The target is a MurR/RpiR family transcriptional regulator from Enterocloster aldenensis.

Target sequence: MNLEALISQYYKNLNSNDMIVLNYIMQHKKECISMNISRLSSECSISTASIVRTMKKLGFSGYSEFKFLLKGQDSDNTAPTLYREYVRFGLESKETTG

Starting binder sequence: SVAREFERRLGARIEREIERSLGDEREAERVFFFVNIRLTESLKFARRQGDREIAEVFANLGRALARRKREAERLFAARRAA

Here is the predicted structure of the unmutated complex.
């Protein structure tokens, strides 16, 4: 499960504060894996209570469960969609020219 | 170059998606959010791979997206004031 898909699934229930938290996490995935909720709260300027509510909206019991899933799921192994599109585009361009 | 042509095509696709969304401020905000996330993820990945040419493409598109977002915000503000 990828975080972008999860946000898209629940998007209509997310408010501005939820989006601030989630945007920060998307931009700083590796740092957030080892970041406690107090540090995340400070980085986003969003209360810890609001962060917990954001995590619950996404179907997690709290930040710790979210972080555990983030660590186990969002490794560096999978190339992002647009990067994969670029690779495919380059291969198709060579074949078309050839 | 392959990178320049990809930049042009992806940029055009992004602009079409934005244009289709401008009828609804909430929809436009959603489009900008997800396009920004996808560009940012791809930029970071390209940098980690040392793939400088495509990293520049994603960075260019990210800056263009930020400019376009401010333009759209001005459009919506003008609509609210009317």
């Amino acid at each position: 499960m990828n975080l972008e898909a999860l946000i898209s699934q629940y998007y209509k229930n997310l408010n501005s504060n939820d989006m601030i938290v989630l945007n920060y996490i998307m931009q700083h995935k590796k740092e957030c894996i080892s970041m406690n909720i107090s540090r995340l709260s400070s980085e986003c300027s969003i209360s810890t209570a609001s962060i917990v509510r954001t995590m619950k909206k996404l179907g997690f019991s709290g930040y710790s469960e979210f972080k555990f899933l983030l660590k186990g799921q969002d490794s560096d192994n999978t190339a992002p969609t647009l990067y994969r599109e670029y690779v495919r585009f380059g291969l198709e361009s060579k074949e078309t020219t050839g | 170059s392959v990178a320049r042509e990809f930049e042009r095509r992806l940029g055009a696709r992004i602009e079409r998606e934005i244009e289709r969304s401008l009828g609804d401020e909430r929809e436009a905000e959603r489009v900008f959010f997800f396009v920004n996330i996808r560009l940012t993820e791809s930029l970071k990945f390209a940098r980690r791979q040392g793939d400088r040419e495509i990293a520049e493409v994603f960075a260019n598109l990210g800056r263009a997206l930020a400019r376009r977002k401010r333009e759209a915000e001005r459009l919506f503000a003008a609509r609210r004031a009317a």

Every structure and binding effect described here comes from computer prediction, not measurement.

Glu29Pro + Phe45His + Ile54Gly ranks far better than the starting design and becomes the reference. In binder helix 2, Pro29 grazes the target's Met19 instead of Tyr11, while His45 keeps phenylalanine's contacts with target Ala79, Pro80 and Tyr83. In helix 3, Gly54 trades side-chain packing on target Tyr83 and Tyr86 for a backbone hydrogen bond to Tyr86. Binder Arg30 also takes over from Arg26 in hydrogen bonding to the backbone of target Leu14. The edits arrive together, so none can claim the gain.

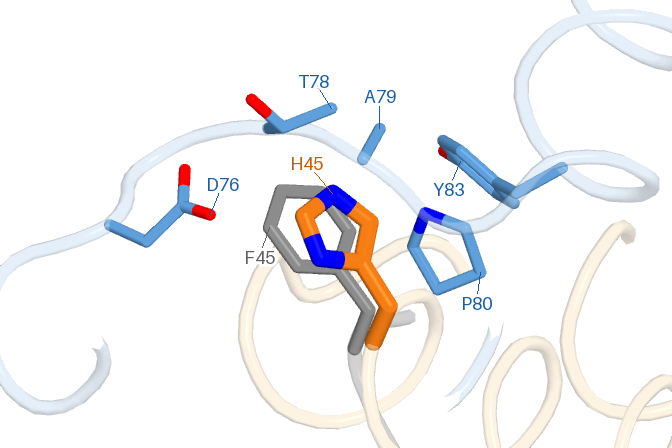
Phe45His beside target Ala79, Pro80 and Tyr83, with the old side chain gray, the new one orange and target residues blue. Each close-up shows one of several predicted models, with close polar atoms joined by dashes; the text follows the consensus of the predictions, so the two can differ.

Phe33Tyr ranks far worse, and the reference stands. Phe33, in helix 2, nestles among the target's Ile7, Leu14, Met19, Leu22 and Asn23, whereas the variant cannot be placed reliably. Tyrosine adds only a hydroxyl, which would plausibly be costly to bury in such a greasy patch.

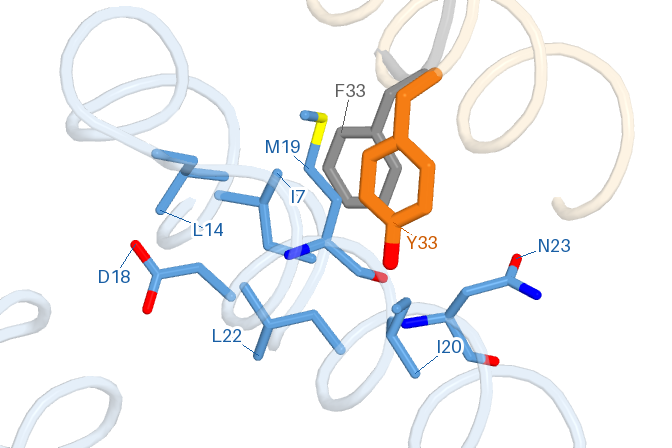
Phe33Tyr laid onto the reference pose, among target Ile7, Leu14, Met19, Leu22 and Asn23.

With Phe58Tyr, the design ranks far worse and the edit is dropped. The helix 3 phenylalanine lies against target Leu82, Tyr83 and Tyr86, but tyrosine leaves the docking uncertain. Its hydroxyl may lack room or a hydrogen-bonding partner.

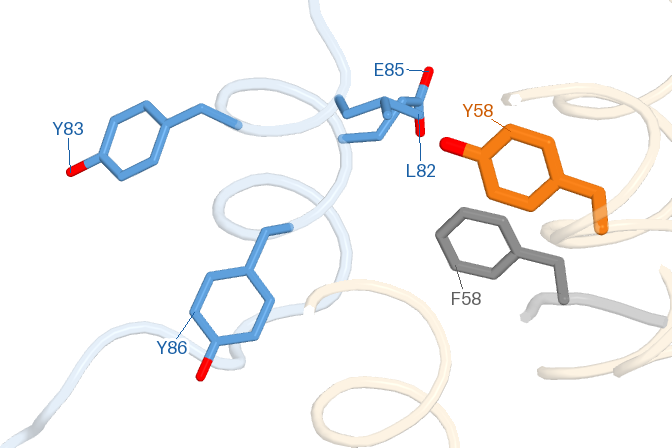
Phe58Tyr with target Leu82, Tyr83, Glu85 and Tyr86.

Phe33Trp ranks about the same as the reference and is not kept. Tryptophan retains the contacts with target Ile7, Leu14, Met19 and Leu22, losing Asn23. Since a larger ring fits, tyrosine's trouble here probably comes from its hydroxyl more than from overall bulk.

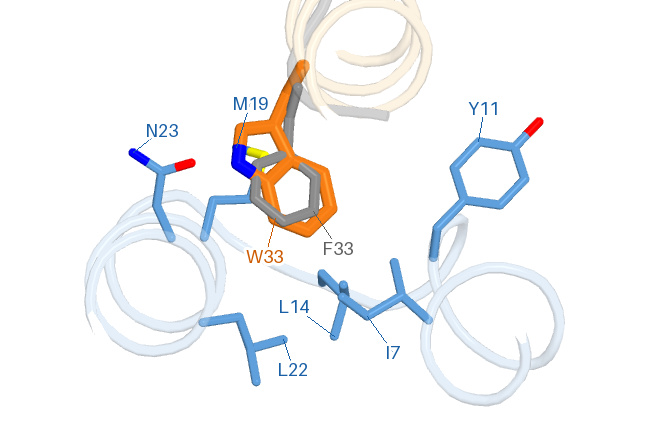
Phe33Trp among target Ile7, Tyr11, Leu14, Met19, Leu22 and Asn23.

Ala3Phe leaves the ranking essentially unchanged, so alanine stays. Either side chain at this helix 1 position only brushes target Tyr86, although binder Asp51 gains a hydrogen bond to that tyrosine. A large hydrophobic group seems to offer little where it finds so little surface to cover.

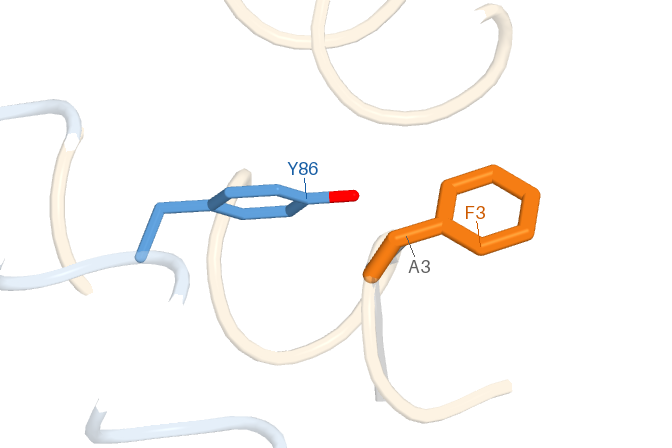
Ala3Phe near target Tyr86.

Phe6Leu + Phe33Ser + Phe34Met ranks far worse and is discarded. In helix 2, Ser33 and Met34 make no lasting contact, giving up the patch around target Ile7, Tyr11 and Met19. The binder settles differently, with Leu6 in helix 1 keeping target Tyr86 and Phe89 but exchanging Glu85 for Phe68. Losing so much aromatic surface is a likely cause, though the blame cannot be divided among the edits.

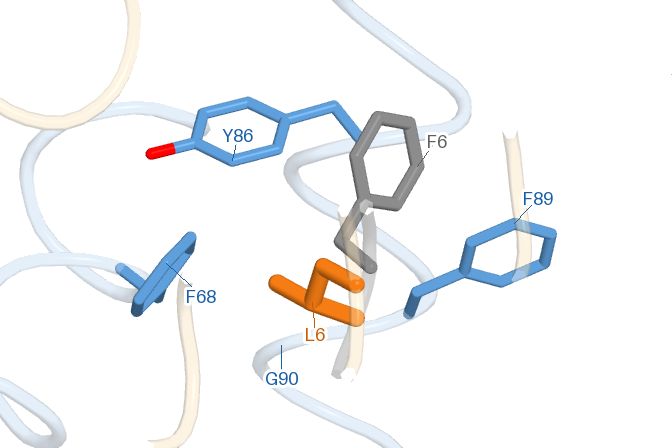
Phe6Leu with target Phe68, Tyr86, Phe89 and Gly90, the old binder laid onto the new pose.

The Val57Glu variant ranks far worse, so valine remains. Val57, in helix 3, makes only glancing contact with target Tyr86, yet glutamate leaves no dependable model of the complex. That contact hardly explains so large a drop. A charge beside the aromatic interface, or a disturbance of the binder's own core, might be responsible.

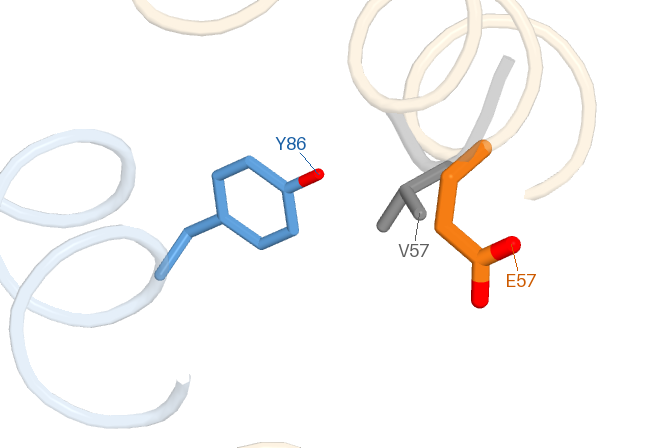
Val57Glu laid onto the reference pose, near target Tyr86.

Asp51Ala ranks better and becomes the new reference. Asp51, in the loop between helices 2 and 3, leans on target Tyr83 and hydrogen bonds to it. Alanine scarcely reaches that ring, while binder Ser42 gains contact with target Leu82. The hydrogen bond may not have repaid the cost of drawing a carboxylate partly out of water.

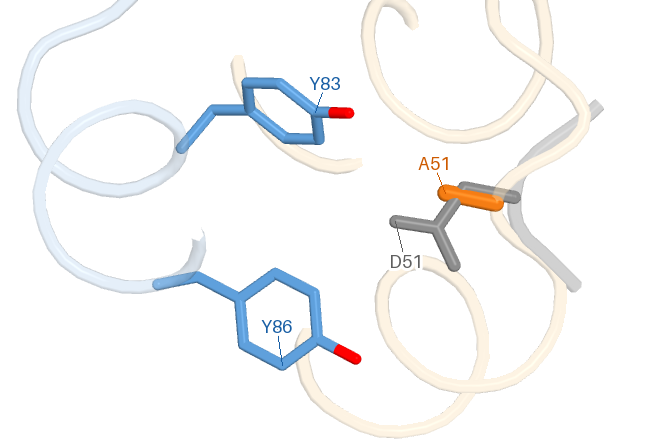
Asp51Ala beside target Tyr83 and Tyr86.

Arg30Phe + Asn36Asp + Gln49Asn, all in helix 2, ranks far worse and is set aside. In the reference, Arg30 rests against target Tyr11, Lys12 and Met19 and hydrogen bonds to the backbone of Lys12 and Leu14. Asn36 and Gln49 only skim target Asn23 and Tyr83, respectively. The variant has no trustworthy placement. Phenylalanine cannot donate arginine's hydrogen bonds, which makes it the natural suspect, but it is not tested alone.

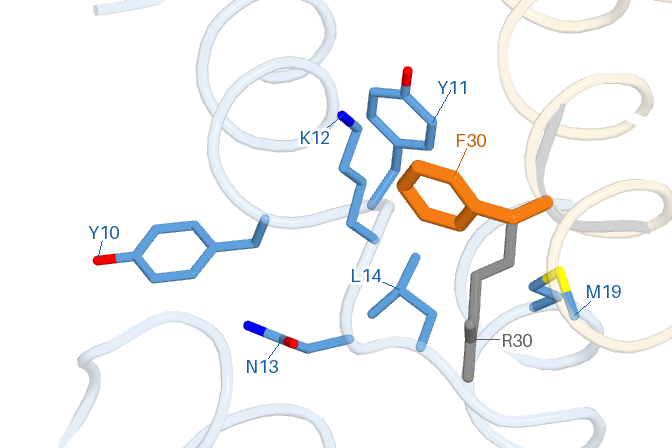
Arg30Phe laid onto the reference pose, near target Tyr11, Lys12, Leu14 and Met19.

His45Tyr ranks worse, and histidine is retained. Tyrosine preserves the packing against target Ala79, Pro80 and Tyr83 and adds a hydrogen bond to the backbone of Asn77. The contacts therefore do not explain the loss, and an extra hydrogen bond is evidently no guarantee of a better design.

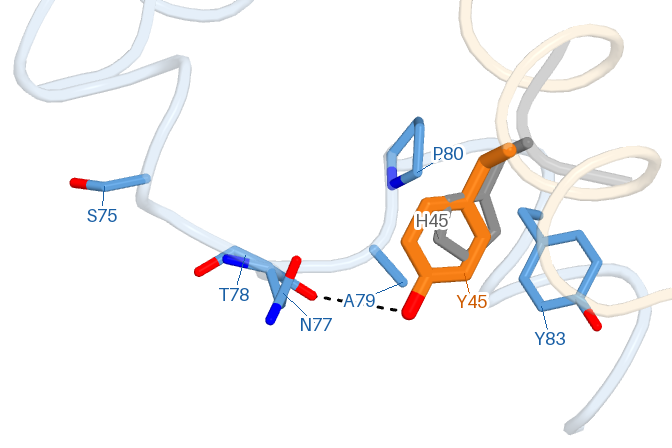
His45Tyr with target Asn77, Ala79, Pro80 and Tyr83.

Phe6Ile ranks worse than the reference, which stays in place. Isoleucine still meets target Tyr86 and Phe89 but loses Glu85. Contacts change along helix 1: binder Val2 and Glu5 leave target Phe89, Leu10 moves from target Leu82 to Phe89, and Arg9 forms a salt bridge with target Glu92. The flat ring probably seats this helix better than a short, branched side chain does.

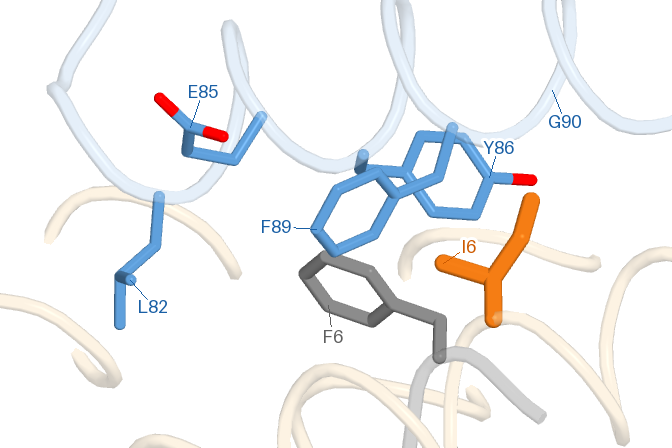
Phe6Ile beside target Leu82, Glu85, Tyr86 and Phe89.

With Phe34Leu, the design ranks better and takes over as the reference. Leucine keeps the helix 2 contacts with target Ser8 and Tyr11 but lets go of Ile7. Binder Arg38, one turn along, gains a hydrogen bond to target Ser8. The smaller side chain may cover enough surface while giving that arginine room.

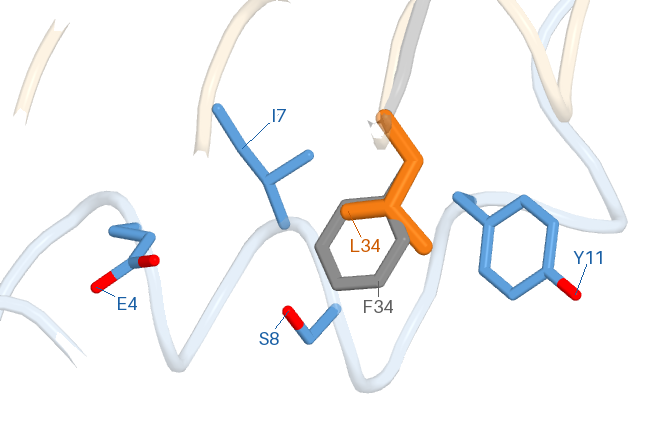
Phe34Leu with target Glu4, Ile7, Ser8 and Tyr11.

Glu5Val makes no real difference to the ranking and is not adopted. Both residues lie against target Phe89 from helix 1. This suggests that the contact needs only some side-chain carbon, and that the charge matters little.

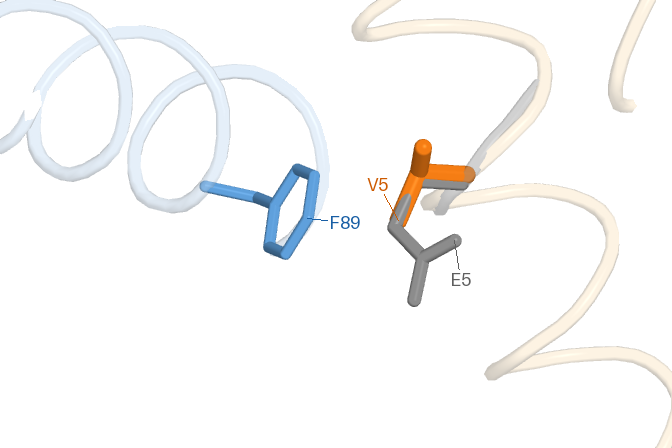
Glu5Val against target Phe89.

Gly54Met ranks level with the reference, so glycine stays. Methionine replaces the backbone hydrogen bond to target Tyr86 with packing against Tyr83 and Tyr86. The two arrangements appear to be a fair exchange, so this helix 3 position does not strictly need to be small.

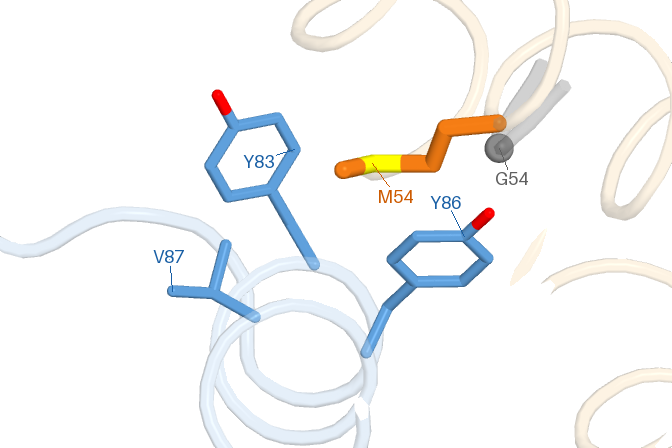
Gly54Met near target Tyr83, Tyr86 and Val87.

Pro29Glu + Leu34Phe + Gly54Ile, which restores three starting residues, ranks worse and is not kept. Glu29 hydrogen bonds to target Ser16 and lies against Met19, Phe34 touches target Ser8 and Tyr11, and Ile54 contacts target Tyr86 through packing instead of a backbone hydrogen bond. Binder Arg38 loses its bond to target Ser8. The drop agrees with the earlier preference for leucine at 34, leaving the effects of the other edits unresolved.

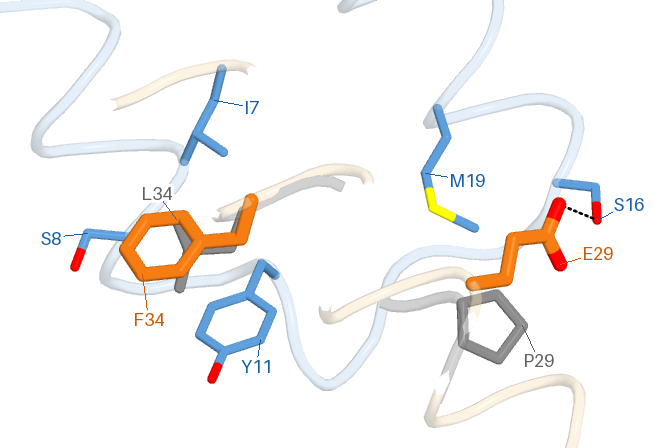
Leu34Phe and Pro29Glu with target Ile7, Ser8, Tyr11, Ser16 and Met19.

Phe58Lys ranks far worse, leaving the reference unchanged. The ring that lay against target Leu82, Tyr83 and Tyr86 is gone, and no convincing bound arrangement emerges. Together with the tyrosine result, this suggests that the site tolerates neither a charged nor a hydroxyl tip.

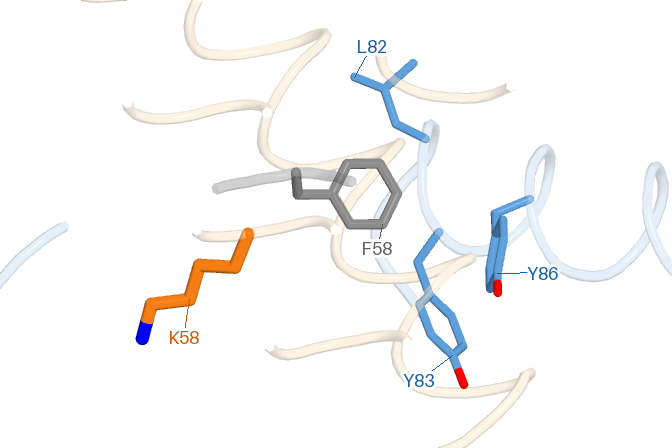
Phe58Lys laid onto the reference pose, beside target Leu82, Tyr83 and Tyr86.

The best design overall carries Glu29Pro + Phe34Leu + Phe45His + Asp51Ala + Ile54Gly. It ranks far better than the start, and its interface is predicted with confidence.

Final binder sequence: SVAREFERRLGARIEREIERSLGDEREAPRVFFLVNIRLTESLKHARRQGAREGAEVFANLGRALARRKREAERLFAARRAA

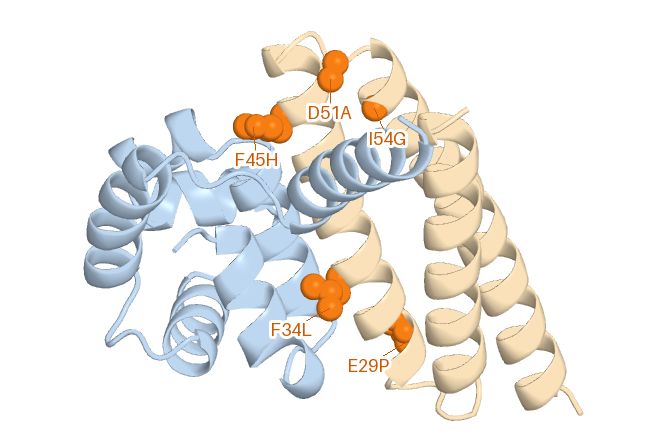
The whole final complex, with the target pale blue, the binder pale orange and side chains that differ from the start as orange spheres.

The predictions favor a binder that covers two largely hydrophobic patches on this target. Around target Ile7, Leu14, Met19 and Leu22, they favor phenylalanine or tryptophan at binder position 33. On the stretch holding target Leu82, Tyr83, Tyr86 and Phe89, they favor phenylalanine at binder positions 58 and 6.

Around these anchors, the preferred binder residues are leucine over phenylalanine at 34, histidine over tyrosine at 45 and alanine over aspartate at 51. The modelled interface also uses binder Arg30 against the backbone of target Lys12 and Leu14, binder Arg38 against target Ser8, and salt bridges from binder Arg13 to target Glu85 and binder Glu41 to target Lys29, though none is tested by a single edit. Binder positions 3, 5 and 54 accept the single substitutions tried, without benefit.

The predictions argue against a ring hydroxyl at binder position 33 or 58, lysine at 58, glutamate at 57 and isoleucine at 6. They reward well-fitted nonpolar surface more consistently than added hydrogen bonds.